Changing a nanobody against Betabaculovirus ORF006

The target is ORF006 from Betabaculovirus: MSTIAEPSVALDCHEQEIWTRICEMFTYLSRVDDMDEEQWRMIKVLSDGFIALMETSNKSQVLNVLYDLLYKYVERSQNYNDII

The starting nanobody, numbered sequentially: QVQLVESGGGLVQAGGSLRLSCAVSGRTSSRYDVGWFRQAPGKEREFVAGIDWSDGDTYVADSAKGRFTISRDNAKNSVYLQMDSLKPEDTALYYCAAGNVQHRLWQYLPGVVGYWGQGTQVTVSS

Modelled complex:
């Protein structure tokens, strides 16, 4: 059973890989306790970006931007090492 | 360490109403979005509604829009699902859900839900 959402628009192979990583990063972050207020705020912003991506036809650029933001956020937290 | 205890399920006739309650407790529960999923026999678990921990923004799935309302009472640490105009198709086990990822994402990524209740049965007869 897949835990990864099906996007509303078609993705090429590269975009699909980025999508999978975004979903995995969100899944990991969902289980982190002890987030501070700034981390909670950032997750809300990234979640809004994800929802906007589900509703847009311009997904390639939005995917890359969202992936870069998620990666930066995860890298700054101790939780990134647990994902790799 | 978040605990979710549902109540308010039962048997109701079509066209009737029920109000489900979810008591939320635990160390960091005030920062968690809370919402409801349901699972009918032979079907996958389906997002129903959610409410934002900070601003109280709500989202209701299309299948329940206009009939179900989600609300919260911060004094009681409880979230409610008011279900009106019930149909036999609403028959399901209803689960309270909580998580640190915003509830609107849950319909796309149910795996990001951090905590689940045990479920309360809602049966709608014709």
């Amino acid at each position: 059973m897949s835990t990864i959402a099906e996007p509303s628009v078609a993705l090429d192979c590269h975009e699909q890989e980025i999508w999978t990583r975004i979903c995995e990063m969100f899944t990991y972050l969902s289980r982190v306790d002890d987030m501070d207020e700034e981390q909670w705020r950032m997750i809300k912003v990234l979640s809004d970006g994800f929802i906007a991506l589900m509703e847009t036809s311009n997904k390639s650029q939005v995917l890359n931007v969202l992936y870069d933001l998620l990666y930066k956020y995860v890298e700054r937290s101790q939780n990134y090492n647990d994902i790799i | 360490q978040v605990q979710l205890v549902e109540s308010g399920g039962g048997l109701v006739q079509a066209g009737g109403s029920l109000r489900l309650s979810c008591a939320v407790s635990g160390r960091t529960s005030s920062r968690y979005d809370v919402g409801w999923f349901r699972q009918a026999p032979g079907k996958e678990r389906e997002f129903v509604a959610g409410i934002d921990w900070s601003d109280g923004d709500t989202y209701v799935a299309d299948s329940a829009k206009g009939r179900f309302t989600i609300s919260r009472d911060n004094a009681k640490n409880s979230v409610y699902l008011q279900m009106d105009s019930l149909k036999p198709e609403d028959t399901a086990l209803y689960y309270c859900a909580a998580g640190n990822v915003q509830h609107r994402l849950w319909q796309y990524l149910p795996g990001v839900v951090g905590y689940w209740g045990q479920g309360t049965q809602v049966t709608v007869s014709s």

All structures and binding outcomes here are computed predictions, not laboratory measurements.

Do Val101→Ile and Arg104→Tyr, in the binder's CDR3 loop, improve complementarity with the target?

Prediction: No, binding is about unchanged, and the starting sequence remains the working design. Ile101 reaches beyond target Ser30 to Leu29 and Ile43. Tyr104 still touches target Ile51 and adds hydrogen bonds to Lys44 and Asp48. Binder Asp52 and Gln102 lose their bonds to those two residues, so gains and losses may cancel.

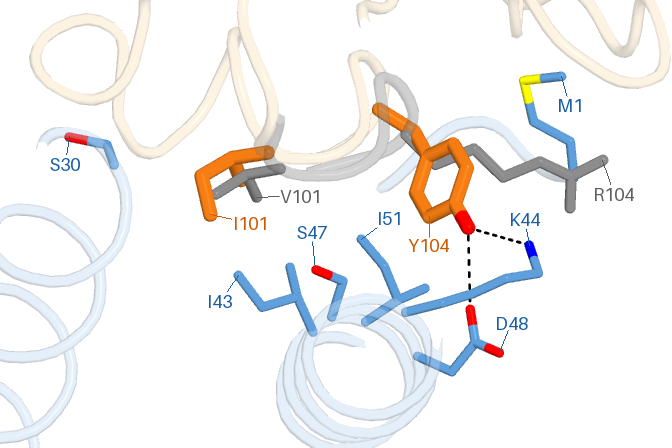
Val101→Ile and Arg104→Tyr, old side chains gray and new ones orange, with target residues including Ser30, Lys44 and Asp48 in blue. Throughout, dashed lines are the polar contacts of just the one model drawn; a bond that most other predictions lack is treated as absent in the text.

Keep, cut or indifferent: Leu105→Gln with Tyr115→His, both in CDR3?

Prediction: Cut; binding worsens sharply. Leu105 lay against target Phe26 and Phe50, whereas Tyr115 only grazed target Asp33. The variant cannot be placed reliably. A polar amide probably suits that aromatic patch poorly, though neither change is tested alone.

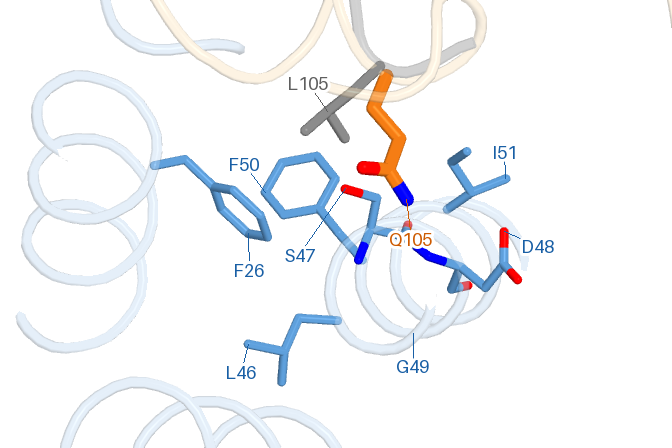
Leu105→Gln, overlaid on the earlier pose, near target Phe26 and Phe50.

What do Val101→Phe and Gly114→Arg, in CDR3, do to affinity?

Prediction: They raise it, and both enter the working design. Where valine met only target Ser30, the larger ring also covers hydrophobic Phe26, Leu29 and Ile43. Position 114, previously unengaged, now rests against target Arg31 and forms a salt bridge with Asp33. Either change could supply the gain.

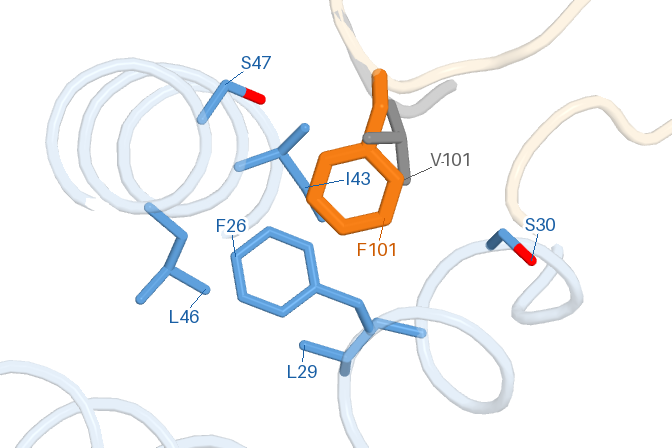
Val101→Phe among target Phe26, Leu29, Ser30 and Ile43.

How do the CDR3 changes Gly111→Ser and Arg114→Val affect binding?

Prediction: Neutral, and neither is retained. Ser111 keeps its backbone hydrogen bond to target Arg31, touches Thr3 and bonds to Thr27. Val114 trades target Arg31 and Asp33 for Ser30. The salt bridge may be dispensable, or the new contacts may compensate.

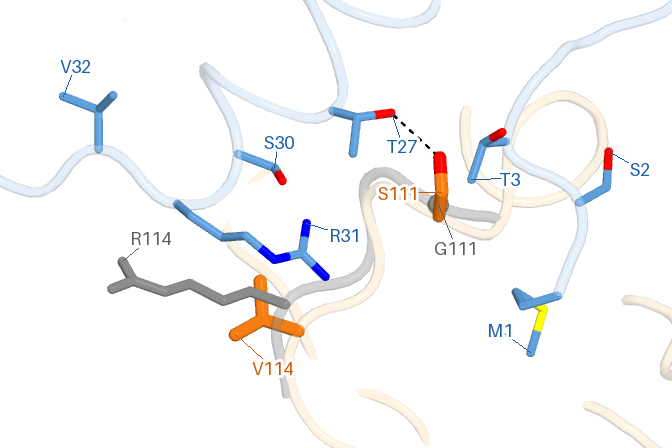
Gly111→Ser and Arg114→Val near target Thr3, Thr27, Ser30 and Arg31.

Does Gly111→Leu reduce binding?

Prediction: No, it increases it, and joins the working design. The backbone hydrogen bond to target Arg31 persists, and binder Leu105 picks up target Ile51. Leucine at 111 shows no new contact of its own, leaving the cause unclear.

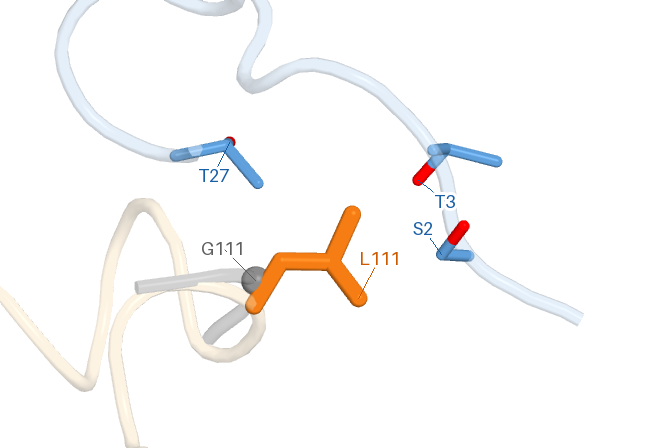
Gly111→Leu beside target Ser2, Thr3 and Thr27.

Do Leu109→Arg and Arg114→Tyr, in CDR3, improve the fit?

Prediction: No, binding is far worse, and both are dropped. No dependable binding arrangement emerges. Leu109 sat against target Cys23, Phe26 and Phe50, where burying a charge is probably costly. Tyr114 also cannot preserve the salt bridge to target Asp33, so both may contribute.

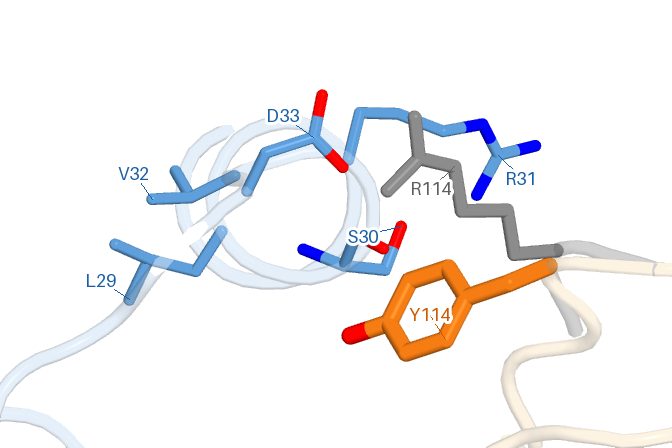
Arg114→Tyr, overlaid on the earlier pose, near target Arg31 and Asp33.

What is the call on Arg31→Asn in the binder's CDR1, with Leu109→Ile and Leu111→Tyr: keep, cut or indifferent?

Prediction: Cut; binding worsens. Asn31 gives up arginine's salt bridge to target Glu37 and its contact with Trp40. Ile109 keeps leucine's partners, while Tyr111 spreads over target Met1 through Ile4 and Thr27. That added surface apparently fails to offset the losses, which include binder Tyr108's hydrogen bond to target Glu55.

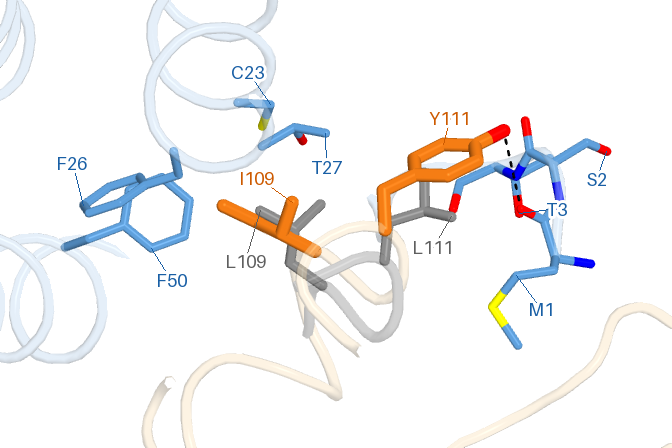
Leu111→Tyr and Leu109→Ile near target Ser2, Thr3, Cys23, Phe26 and Phe50.

What does Trp53→Arg, in CDR2, do to affinity?

Prediction: It raises it, and the working design takes it on. Neither side chain touches the target consistently, so contacts do not explain the gain. A longer-range attraction to acidic target residues is one possibility.

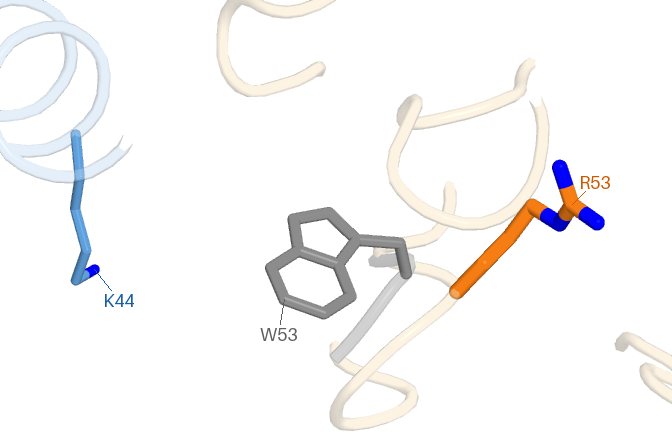
Trp53→Arg with target Lys44.

What is the effect of Gln102→Asn, in CDR3, on binding?

Prediction: Neutral, so glutamine stays. Both residues bond to target Ser47 through their own backbone, which may explain why the shorter amide is tolerated. Elsewhere, binder Tyr108 gains target Phe50, while binder Arg104 loses its salt bridge to target Glu55.

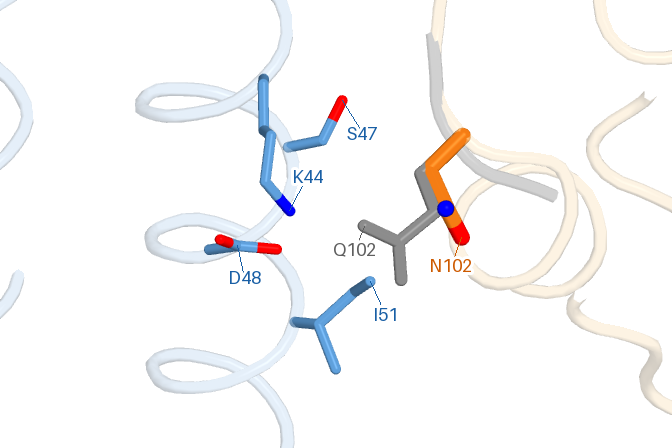
Gln102→Asn near target Lys44, Ser47, Asp48 and Ile51.

Do Phe101→Ser and Arg114→Glu reduce binding?

Prediction: Yes, greatly, and both are discarded. Phenylalanine covered target Phe26, Leu29, Ser30, Ile43 and Ser47; serine merely brushes Ser30. Glu114 still meets target Arg31 but puts a negative charge beside Asp33, formerly a salt-bridge partner. Lost packing and repulsion are both plausible causes.

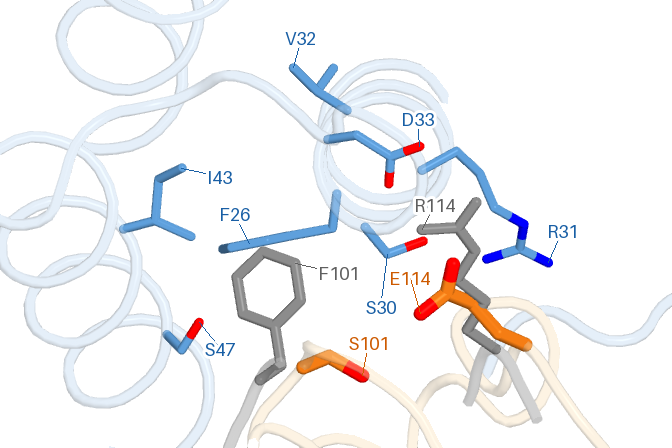
Phe101→Ser and Arg114→Glu near target Phe26, Ser30, Arg31 and Asp33.

Does Val112→Ala, in CDR3, improve complementarity?

Prediction: No, binding becomes much worse, so valine stays. Its branched side chain rested on target Phe26 and Ser30, whereas alanine hardly reaches Ser30. Such a loss from removing two methyl groups suggests that valine fills an important space.

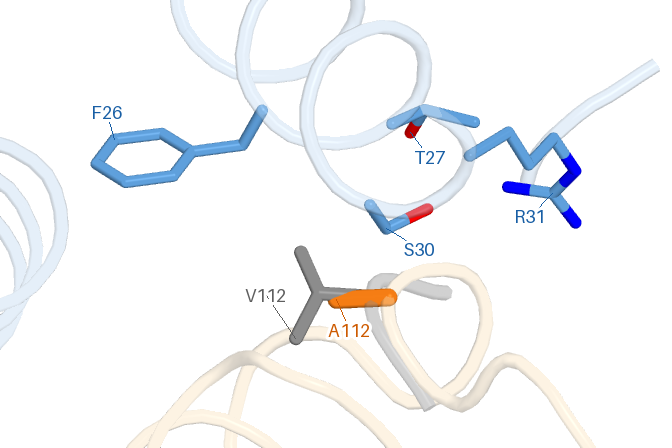
Val112→Ala beside target Phe26 and Ser30.

Keep, cut or indifferent: binder Arg31→Tyr, Arg104→Pro and Tyr108→Pro together?

Prediction: Cut; binding falls steeply. The binder has no trustworthy placement. Previously its Arg31 paired with target Glu37, its Arg104 with target Glu55, and its Tyr108 met target Met54 and Glu55. Both positive charges disappear, and the prolines may distort CDR3, but these effects cannot be separated.

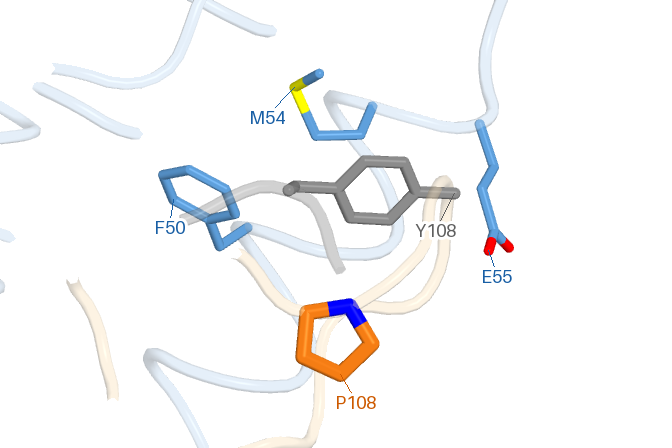
Tyr108→Pro, overlaid on the earlier pose, near target Phe50, Met54 and Glu55.

What does Tyr108→Gln alone do to affinity?

Prediction: It lowers it greatly and is rejected. Tyrosine lay against target Met54 and Glu55, hydrogen bonding to the latter; with glutamine, the binder's position is uncertain. Glutamine can also form hydrogen bonds, so the missing aromatic ring is the likelier problem.

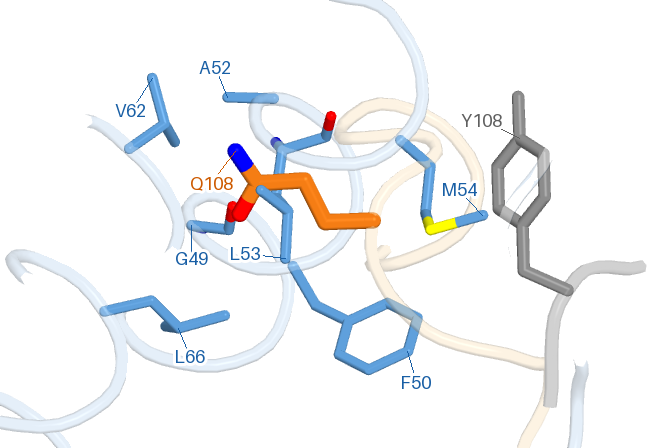
Tyr108→Gln, overlaid on the earlier pose, near target Phe50 and Met54.

What is the effect of Val113→Asn, in CDR3, on binding?

Prediction: Negative, strongly so, and valine remains. Val113 bonded to target Arg31 through its backbone, which asparagine could also do, yet the variant finds no convincing placement. The contacts leave this unexplained; valine may support the loop's shape.

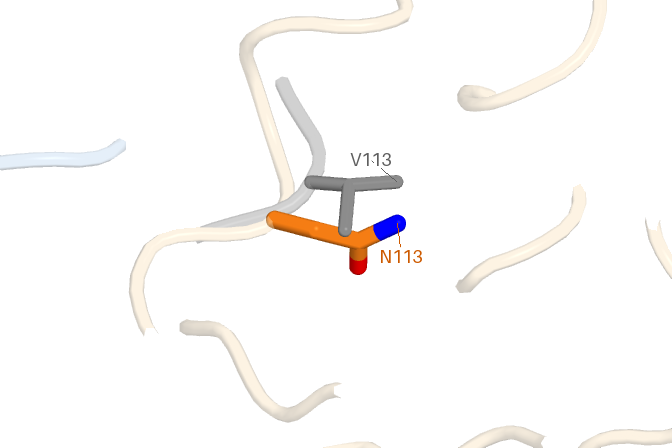
Val113→Asn, with no target residue close enough to draw.

Do Gln102→Pro, Gln107→Lys and Val112→Ala, all in CDR3, reduce binding?

Prediction: Yes, severely, and none is kept. The binder shifts on the target. Pro102 loses the backbone hydrogen bond to target Ser47 but presses against Trp40, Ile43, Lys44 and Ser47. Position 107 remains unengaged. Ala112 again loses target Phe26 and, given its result alone, could account for the decline.

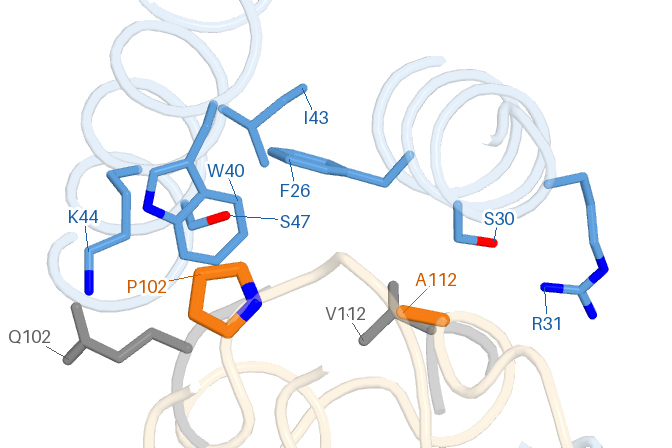
Gln102→Pro and Val112→Ala near target Phe26, Ser30, Trp40 and Ser47.

Do Gln102→Asn, His103→Ser and Leu111→Gly, in CDR3, improve complementarity?

Prediction: Yes, binding improves, and all three enter the working design. Asn102 now hydrogen bonds to target Ser47 and Asp48. Gly111 replaces leucine's packing against target Ser2 and Thr3 with a backbone-to-backbone bond to Ser2. Position 103 has no lasting contact before or after. Binder Asp52 regains target Lys44, and binder Arg53 takes over target Trp40 from CDR1. Asn102 alone was neutral and leucine earlier beat glycine, so the gain may depend on Ser103 or on the surrounding sequence.

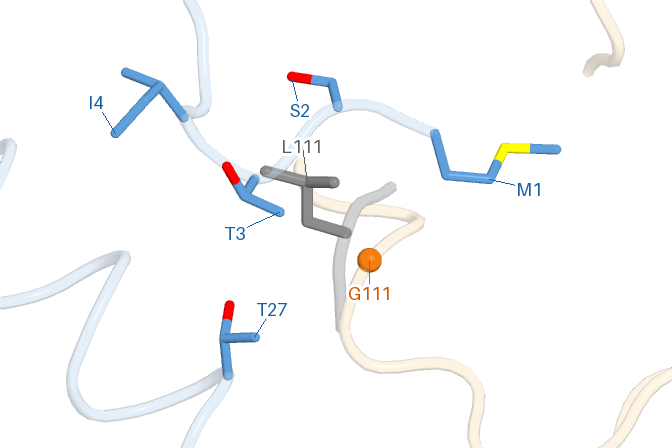
Leu111→Gly beside target Met1, Ser2, Thr3, Ile4 and Thr27.

This design is the best overall, predicted to bind far better than the start, with a confidently modelled interface. It carries Trp53→Arg, Val101→Phe, Gln102→Asn, His103→Ser and Gly114→Arg: QVQLVESGGGLVQAGGSLRLSCAVSGRTSSRYDVGWFRQAPGKEREFVAGIDRSDGDTYVADSAKGRFTISRDNAKNSVYLQMDSLKPEDTALYYCAAGNFNSRLWQYLPGVVRYWGQGTQVTVSS

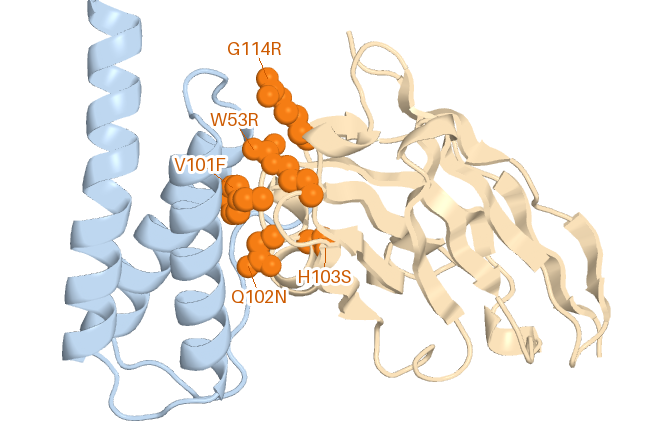
The final complex, target pale blue and binder pale orange, with side chains that differ from the start as orange spheres.

The predictions favor a hydrophobic CDR3 face against the target's helices. Binder Phe101, Leu105 and Val112 gather around target Phe26, with binder Leu109 at target Cys23 and an aromatic residue at binder 108 against target Met54. Single changes support Tyr108, Val112 and Val113 most directly; evidence for the others comes from combinations.

Around this core, the favored design matches charges: binder Arg53 with target Glu37, binder Arg104 with target Asp48, binder Arg114 with target Asp33, and binder Asp52, Asp55 and Asp57 with target Lys44. Binder position 102 accepts either amide, while the preference at 111 seems to depend on context. The predictions argue against small polar or charged replacements in the hydrophobic face, trimming Val112, making Val113 polar and, less certainly, adding prolines to CDR3 or an acid beside target Asp33.